# Editing a minibinder against an ABC transporter ATP-binding protein

Target, from a Clostridium scindens ABC transporter ATP-binding protein: MEEVSNVEVLIEARDLCKYYPVKAKKIFEKNKKVRAVEKLNLSIRKGSTFGLVGESGCGKSTTGQMLSEIVSATQGEILYQDKPLREMNRMERAAVRKKIQMVFQDPYSSLNPKRTIEWTLEEPLKSCTKLGKKERKQKVQEILKIVGLDESYGQRYPGELSGGQRQRVSIAAALILDPEFVIADESVSALDVSVQAQILNLLQKLQKEKGLTYLFISHDLNVVQYMSDEIGVMYLGRRR

Starting binder, 72 residues: DVINELIDFLENTVIFKVSANPEGGILQLFLDVRFMTDEQKKRFVEFIQELEARGLMLDFFEKLDRRVREKQ

This is the structural model for those sequences.
């Protein structure tokens, strides 16, 4: 009996760093680097919520972007189910990217106002699967139901939805590929308090039903402590 | 003293890790909060909010890191 009741680590960052160059504009001044993330170490257990909170500019969003592979790390490594991403071939990396999805802060700015909700929800399926049109339509209808929207919402445009309904669509877009790990980056910060509670409860319900693992990034410690099994408080330690 | 009170709270309430890397400029505190009561969570939030309001977060991290290193 090799397995015990312990919860395994789904994703891990080891000595993760991200540096951005800042180009000097003055004569004789050398280029500098912004250290957006410096030697970050964290582990997120499967099925859990890990919350990151802290001041602006401390690297929370950059951490999420590196774990989703939107931004490449400068140094360090990321392990998925105990295997370093650098040891994976192209097909394995592509499979991991489908398992990792992001939900962003302002879904109105991320949704194409000239396209229907159905069009937006189909795009991940078209890009990442070989499903035919009938199968894609069925999955769109299913995911709308899962996030608490009637299937008729597929024919609406983003401007016809409330902020909370648009956020439910953004969550649907992240979930339609059946991910294992979801990064929610300030996903409720633009919503009224009562609507925030609805979205947080939806995220918790989805976690239990689908076995999802969350990285939840927020500036609001009350929201983070509500959602999280573990909390990371990040702060800039710069001294004069 | 709010810094000492929070350190005592953490040591008596949760499993935590701290990293205060002055060369990197990033301070990190990781807590396992699964077994905190609702009241303990409220106290933790109030501690952090007070430290932020008084500009004491850097001092808190440095003191906590030193305290952890001095324990063996």
């Amino acid at each position: 009996m090799e397995e015990v009741s312990n919860v395994e680590v789904l994703i891990e960052a080891r000595d993760l760093c991200k540096y951005y160059p800042v180009k000097a504009k003055k004569i004789f001044e050398k280029n500098k680097k912004v250290r957006a993330v410096e030697k970050l170490n964290l582990s997120i257990r499967k099925g859990s919520t890990f919350g990151l909170v802290g001041e602006s500019g401390c690297g929370k969003s950059t951490t999420g972007q590196m774990l989703s592979e939107i931004v490449s790390a400068t140094q360090g490594e990321i392990l998925y189910q105990d295997k370093p991403l650098r040891e994976m071939n192209r097909m394995e990396r592509a499979a991991v990217r489908k398992k990792i999805q992001m939900v962003f802060q302002d879904p109105y700015s991320s949704l194409n106002p000239k396209r229907t909700i159905e069009w937006t929800l189909e795009e991940p399926l078209k890009s990442c699967t070989k499903l035919g049109k009938k199968e894609r339509k069925q999955k769109v209808q299913e995911i709308l139901k899962i996030v608490g929207l009637d299937e008729s919402y597929g024919q609406r445009y983003p401007g016809e939805l409330s902020g909370g309904q648009r956020q439910r669509v953004s969550i649907a877009a992240a979930l339609i590929l059946d991910p294992e790990f979801v990064i929610a980056d300030e996903s409720v910060s633009a919503l009224d308090v009562s609507v925030q509670a609805q979205i947080l409860n939806l995220l918790q319900k989805l976690q239990k039903e689908k076995g999802l693992t969350y990285l939840f990034i927020s500036h609001d410690l009350n929201v983070v402590q509500y959602m999280s099994d573990e909390i990371g408080v990040m702060y800039l330690g710069r001294r004069r | 003293d709010v810094i000492n009170e929070l350190i005592d709270f953490l040591e008596n309430t949760v499993i935590f890790k701290v990293s205060a890397n002055p060369e990197g400029g990033i301070l990190q505190l990781f807590l396992d909060v699964r077994f905190m009561t609702d009241e303990q969570k409220k106290r933790f939030v109030e501690f952090i909010q007070e430290l932020e309001a008084r500009g004491l977060m850097l001092d808190f991290f440095e003191k906590l890191d030193r305290r952890v290193r001095e324990k063996q």

At the start, the binder's second strand paired, backbone to backbone, with the target's D229–Y235 segment. Binder helix 2 lay against target L221 and Q225, and helix 3 against target Y235, G237 and R239. All structures and outcomes here were computed, not measured.

Each step edited the current lead, meaning the best design so far. Target residues are labelled as such; all others are the binder's.

## Step 1: G25V

G25V was predicted to be tolerated, with no clear gain. Valine kept the backbone hydrogen bond to target G237 and added contact with target R35. The starting design remained the current lead.

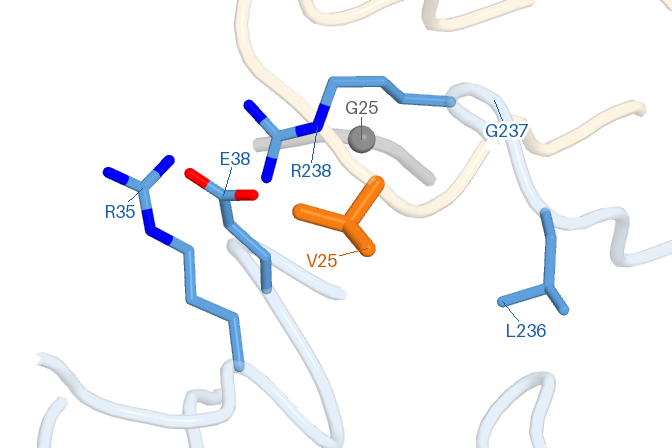
G25V near target R35 and G237, with the old residue gray, the new orange and the target blue. Dashes in these pictures mark polar contacts in a single prediction; a bond that most other predictions lack is treated as absent in the text.

## Step 2: F44Y

With F44Y, predicted binding was much weaker. The ring still met target L221 and now reached target Q225. Tyrosine adds only a hydroxyl, which may have been costly to bury in this greasy spot.

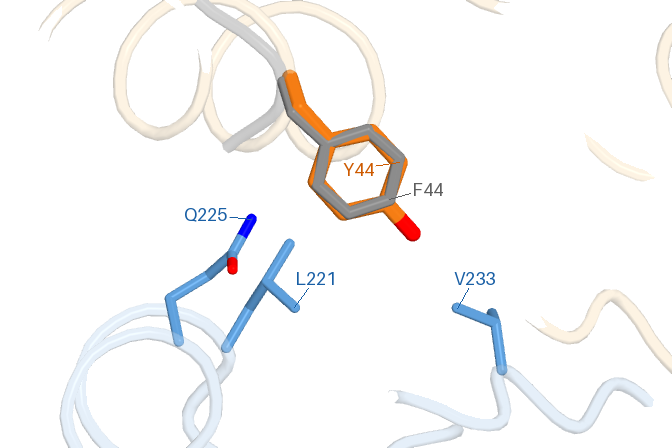
F44Y beside target L221, Q225 and V233.

## Step 3: L29M+I48V

The modelled interface deteriorated with L29M+I48V. Methionine added packing against target V233 and the smaller valine still reached target L221, but L27 lost its packing against target Y235 and L236. Either edit could have been responsible.

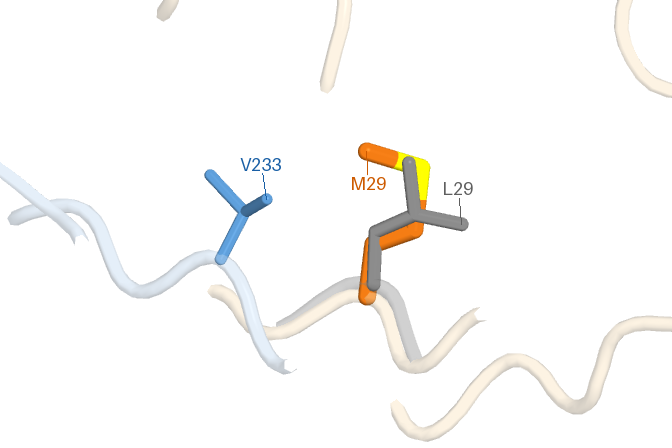
L29M beside target V233.

## Step 4: L27K+L58A

L27K+L58A was far inferior by the score. Position 27 held target Y235 but gave up target L236 and G237, while position 58 traded target G237 and R239 for target Y235. Partly burying a charge or shrinking a side chain may have hurt.

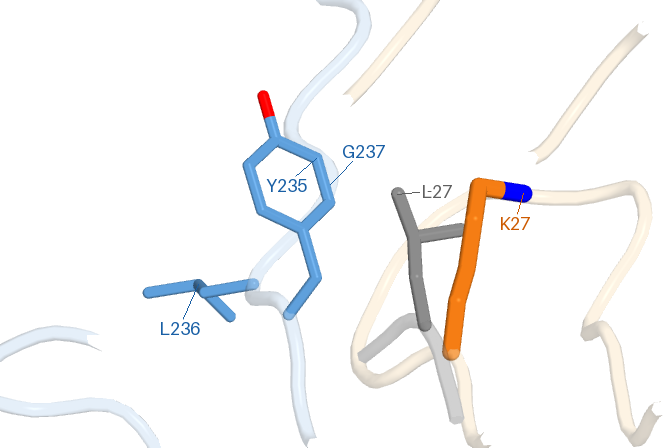
L27K with target Y235, L236 and G237.

## Step 5: E23R+F44Q

E23R+F44Q was predicted to be severely damaging. Position 23 lost its backbone hydrogen bond to target R35, and position 44 exchanged packing against target L221 for a hydrogen bond to target Q225. Charge reversal and lost hydrophobic surface were both plausible costs.

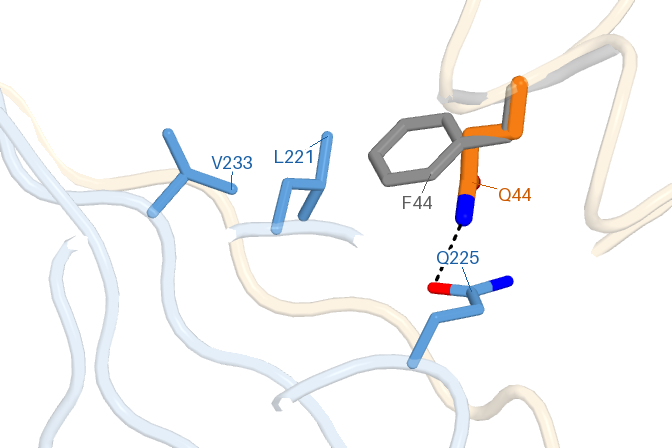
F44Q near target L221, Q225 and V233.

## Step 6: L29I+L31I

The modelled interaction got much weaker with L29I+L31I. Backbone bonds to target V233 and I231 survived, but L27 and F44 lost packing. Isoleucine branches closer to the backbone than leucine, which may have disturbed its neighbours.

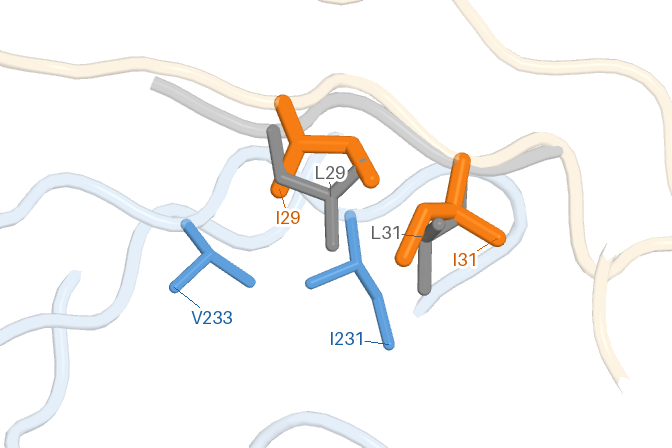
L29I+L31I opposite target I231 and V233.

## Step 7: K41Q

Predicted binding was weaker after K41Q. Glutamine stayed against target Q225 and even added a hydrogen bond to it, so the local contacts did not explain the decline.

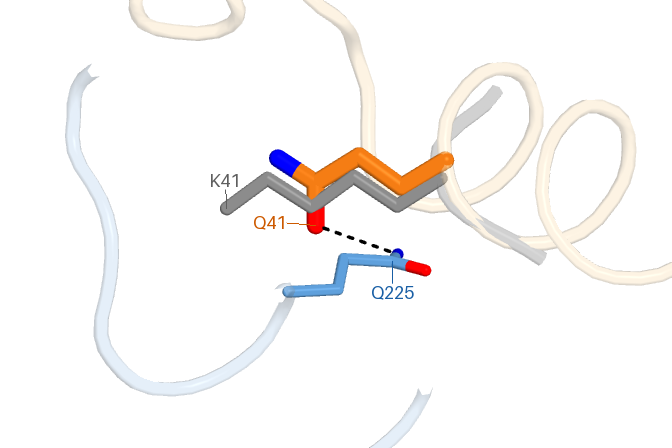
K41Q beside target Q225.

## Step 8: L29I+M57Q

L29I+M57Q proved greatly inferior by the score. Originally, L29 had paired with target V233 and M57 had touched target Y235. The edited binder could not be placed reliably, leaving no new contacts to interpret.

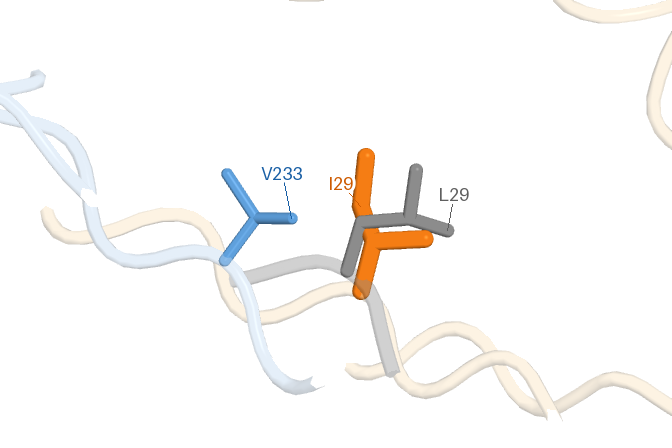
L29I with target V233.

## Step 9: E23A

E23A was predicted to be damaging. The backbone hydrogen bond to target R35 remained, suggesting that glutamate's side chain contributed something more, perhaps attraction to that arginine.

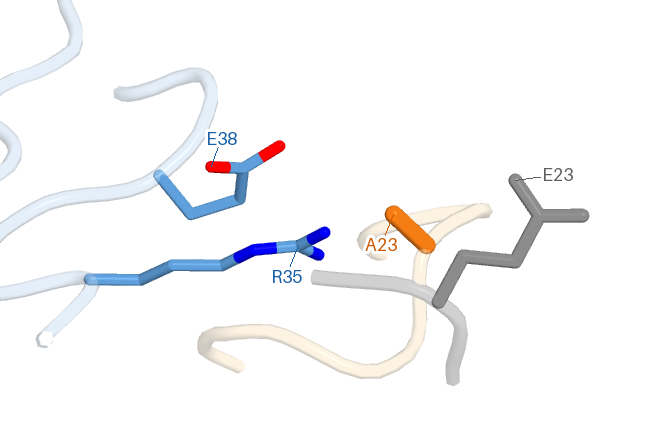
E23A near target R35 and E38.

## Step 10: L31F

Under L31F, the modelled interface deteriorated sharply. Phenylalanine kept the backbone bond to target I231 and reached target V233, but L27 lost its packing along target Y235–G237. The larger ring may have unsettled the strand.

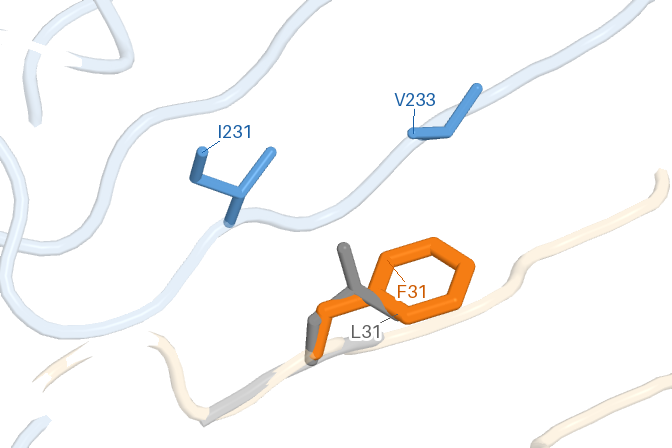
L31F beside target I231 and V233.

## Step 11: N21W+M57W

N21W+M57W made predicted binding far weaker. Position 21, previously without a stable partner, only grazed target R239. W57 added target V233 to its contact with target Y235, while F44 left target L221, possibly through crowding.

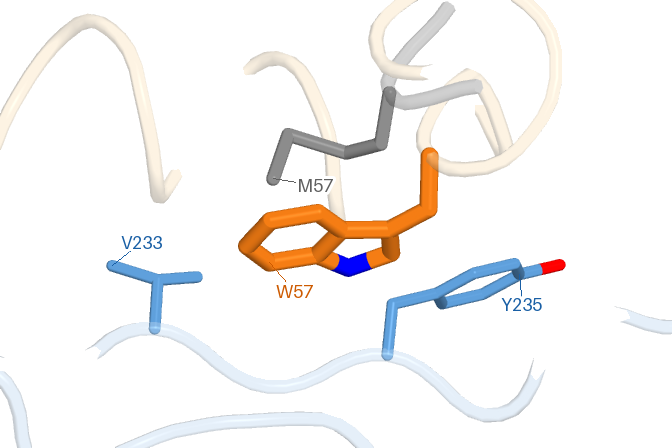
M57W with target V233 and Y235.

## Step 12: Q28Y

Q28Y made predicted binding stronger. Glutamine had rested against target L40; tyrosine also covered target E38 and M234 and hydrogen-bonded to the backbone of target E38. A broad ring with a polar tip probably suited this mixed surface. This design became the current lead.

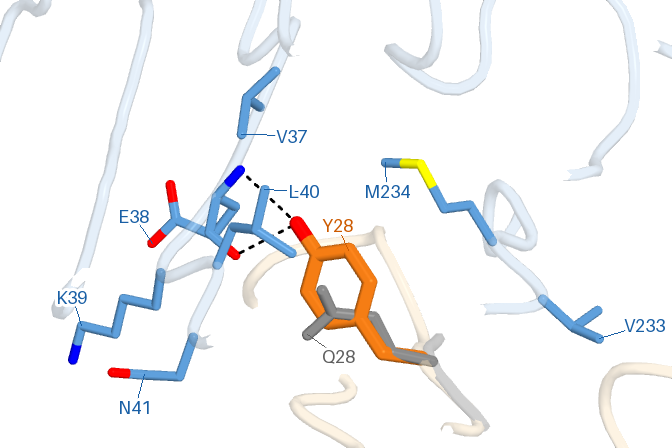
Q28Y among target E38, L40 and M234.

## Step 13: L27G+Y28Q

L27G+Y28Q left the modelled interaction about unchanged. Glycine kept the backbone bond to target Y235 without leucine's packing, and glutamine gave up packing against target E38 and M234. Since this undid the previous edit, glycine may have compensated. The current lead retained L27 and Y28.

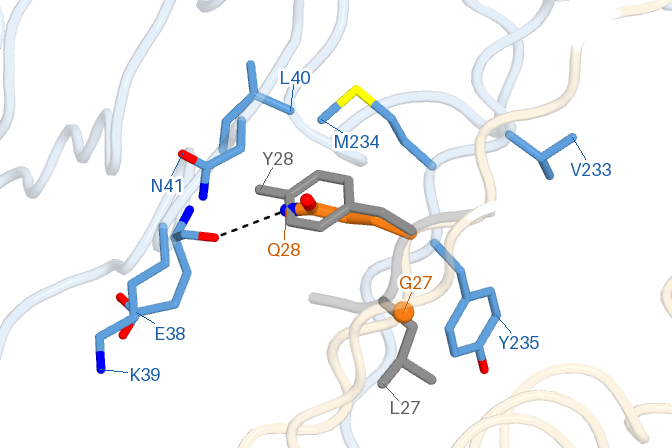
L27G+Y28Q near target E38, L40, M234 and Y235.

## Step 14: G24D+L58Q

The modelled interface improved with G24D+L58Q. Both positions had only brushed the target. Now D24 formed a salt bridge with target K39, despite nearby target E38, and Q58 hydrogen-bonded to the backbone of target R238. D59 and E62 also gained salt bridges to target R240. These polar contacts probably helped, though neither edit was tested alone. Both were carried forward.

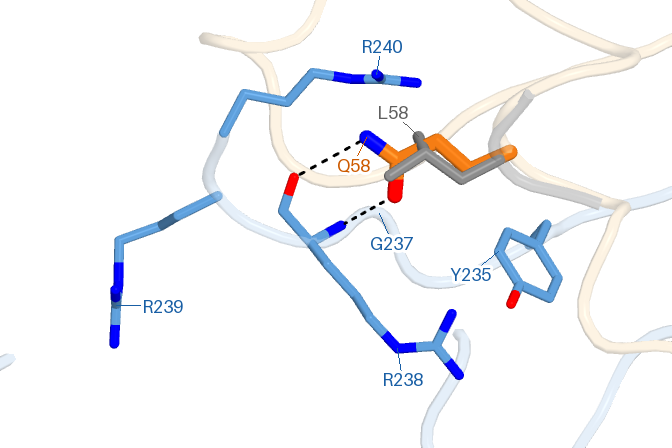
L58Q near target G237, R238 and R240.

## Step 15: G25L+K41F

G25L+K41F was predicted to be highly damaging. Leucine added contact with target R35, and phenylalanine reached beyond target Q225 to target L221 and I231. However, F44 lost target L221 and V45 lost target Q225, so the ring may have displaced useful packing.

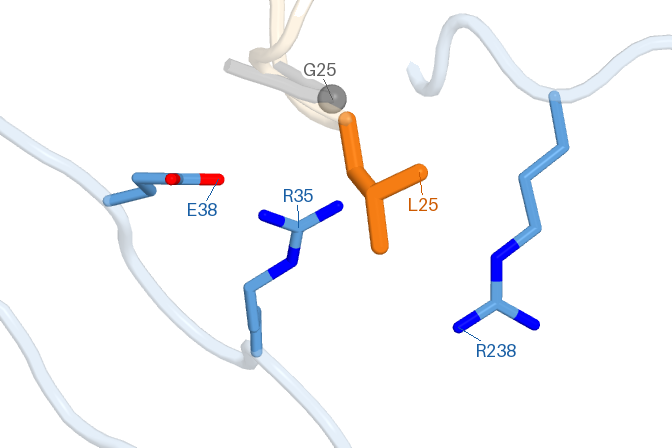
G25L beside target R35, E38 and R238.

## Step 16: E23R+F61E

After E23R+F61E, the modelled interaction was much weaker. Position 23 let go of target R35, D24 lost its salt bridge, and E61 scarcely reached target Y235, where phenylalanine had packed. Both the reversed charge and the missing ring could have contributed.

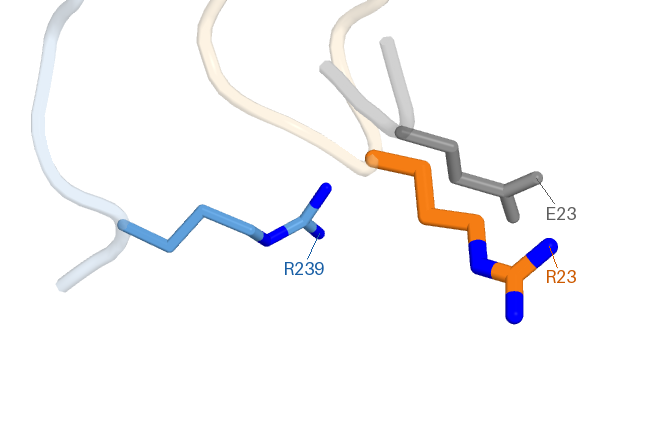
E23R with target R239.

## Step 17: E23I

E23I was inferior by the score. Like alanine, isoleucine preserved the backbone bond to target R35. That small and larger nonpolar replacements both fell short pointed to a role for the negative charge.

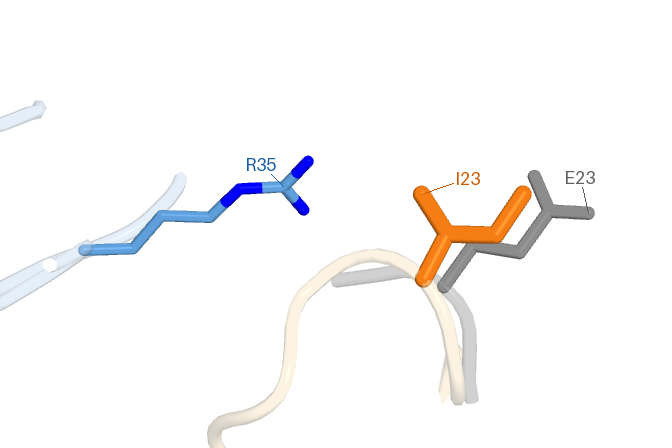
E23I beside target R35.

## Step 18: D32R+E62Q

D32R+E62Q was superior by the score and became the current lead. D32 had lain against acidic target E230; R32 instead met target L42 and F50 and hydrogen-bonded to the backbone of target N41. Q62 replaced a salt bridge to target R240 with hydrogen bonds to target Y235 and the backbones of target R238 and R240.

The binder also shifted, and D24 switched from target K39 to target R35. Relief of charge repulsion may have helped, but neither edit could be credited separately.

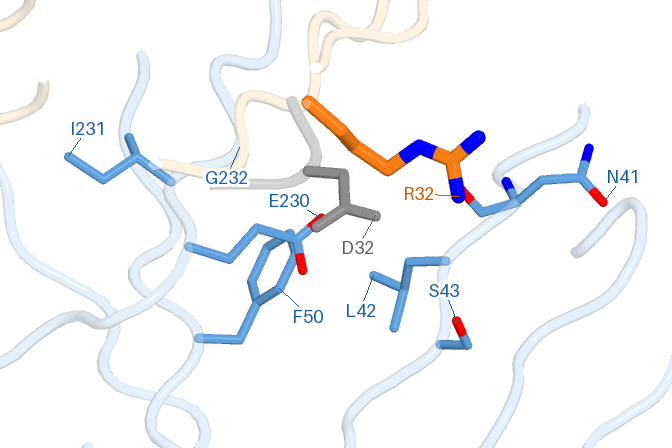
D32R near target N41, L42, F50 and E230, with the old binder laid onto the new pose.

## The final design

The best design, far superior to the start by the score, carried G24D+Q28Y+D32R+L58Q+E62Q: DVINELIDFLENTVIFKVSANPEDGILYLFLRVRFMTDEQKKRFVEFIQELEARGLMQDFFQKLDRRVREKQ

Its confidently modelled interface had slid two residues along the target strand: L27, L29, L31 and V33 now paired with target G237, Y235, V233 and I231, respectively.

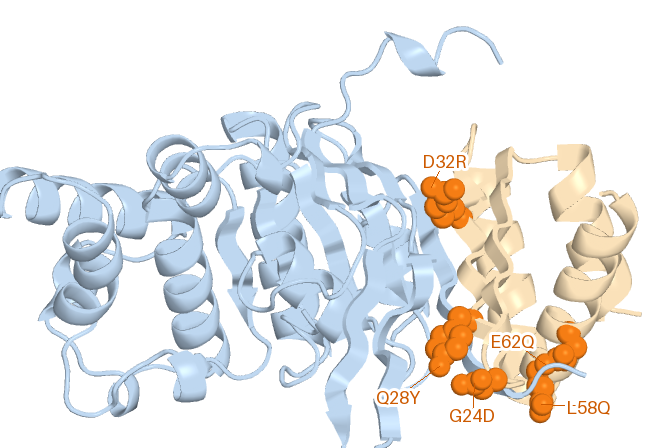
The final complex, with the target pale blue, the binder pale orange and side chains changed from the start as orange spheres.

## What this target wants from a binder

The predictions favored a paired strand with leucines at 29 and 31, tyrosine at 28, and F30 in the hydrophobic patch around target L40, L42 and F50. Behind it, they favored nonpolar helix faces: F44 and F61 near target V233, and V45 and I48 against target L221.

Around this core, they favored acidic residues at 23 and 24 near target R35, lysine at 41 by target Q225, and R32 together with Q62. Polar and acidic side chains on helix 3 complemented target R238–R240.

They disfavored a hydroxyl on F44, an aromatic ring at 31, and losing the charge at 23 or 41. Replacements at 29, 57 and 61 also fared poorly, though only tested in pairs. These cautions all came from before the shift, and several showed that an added contact need not strengthen predicted binding.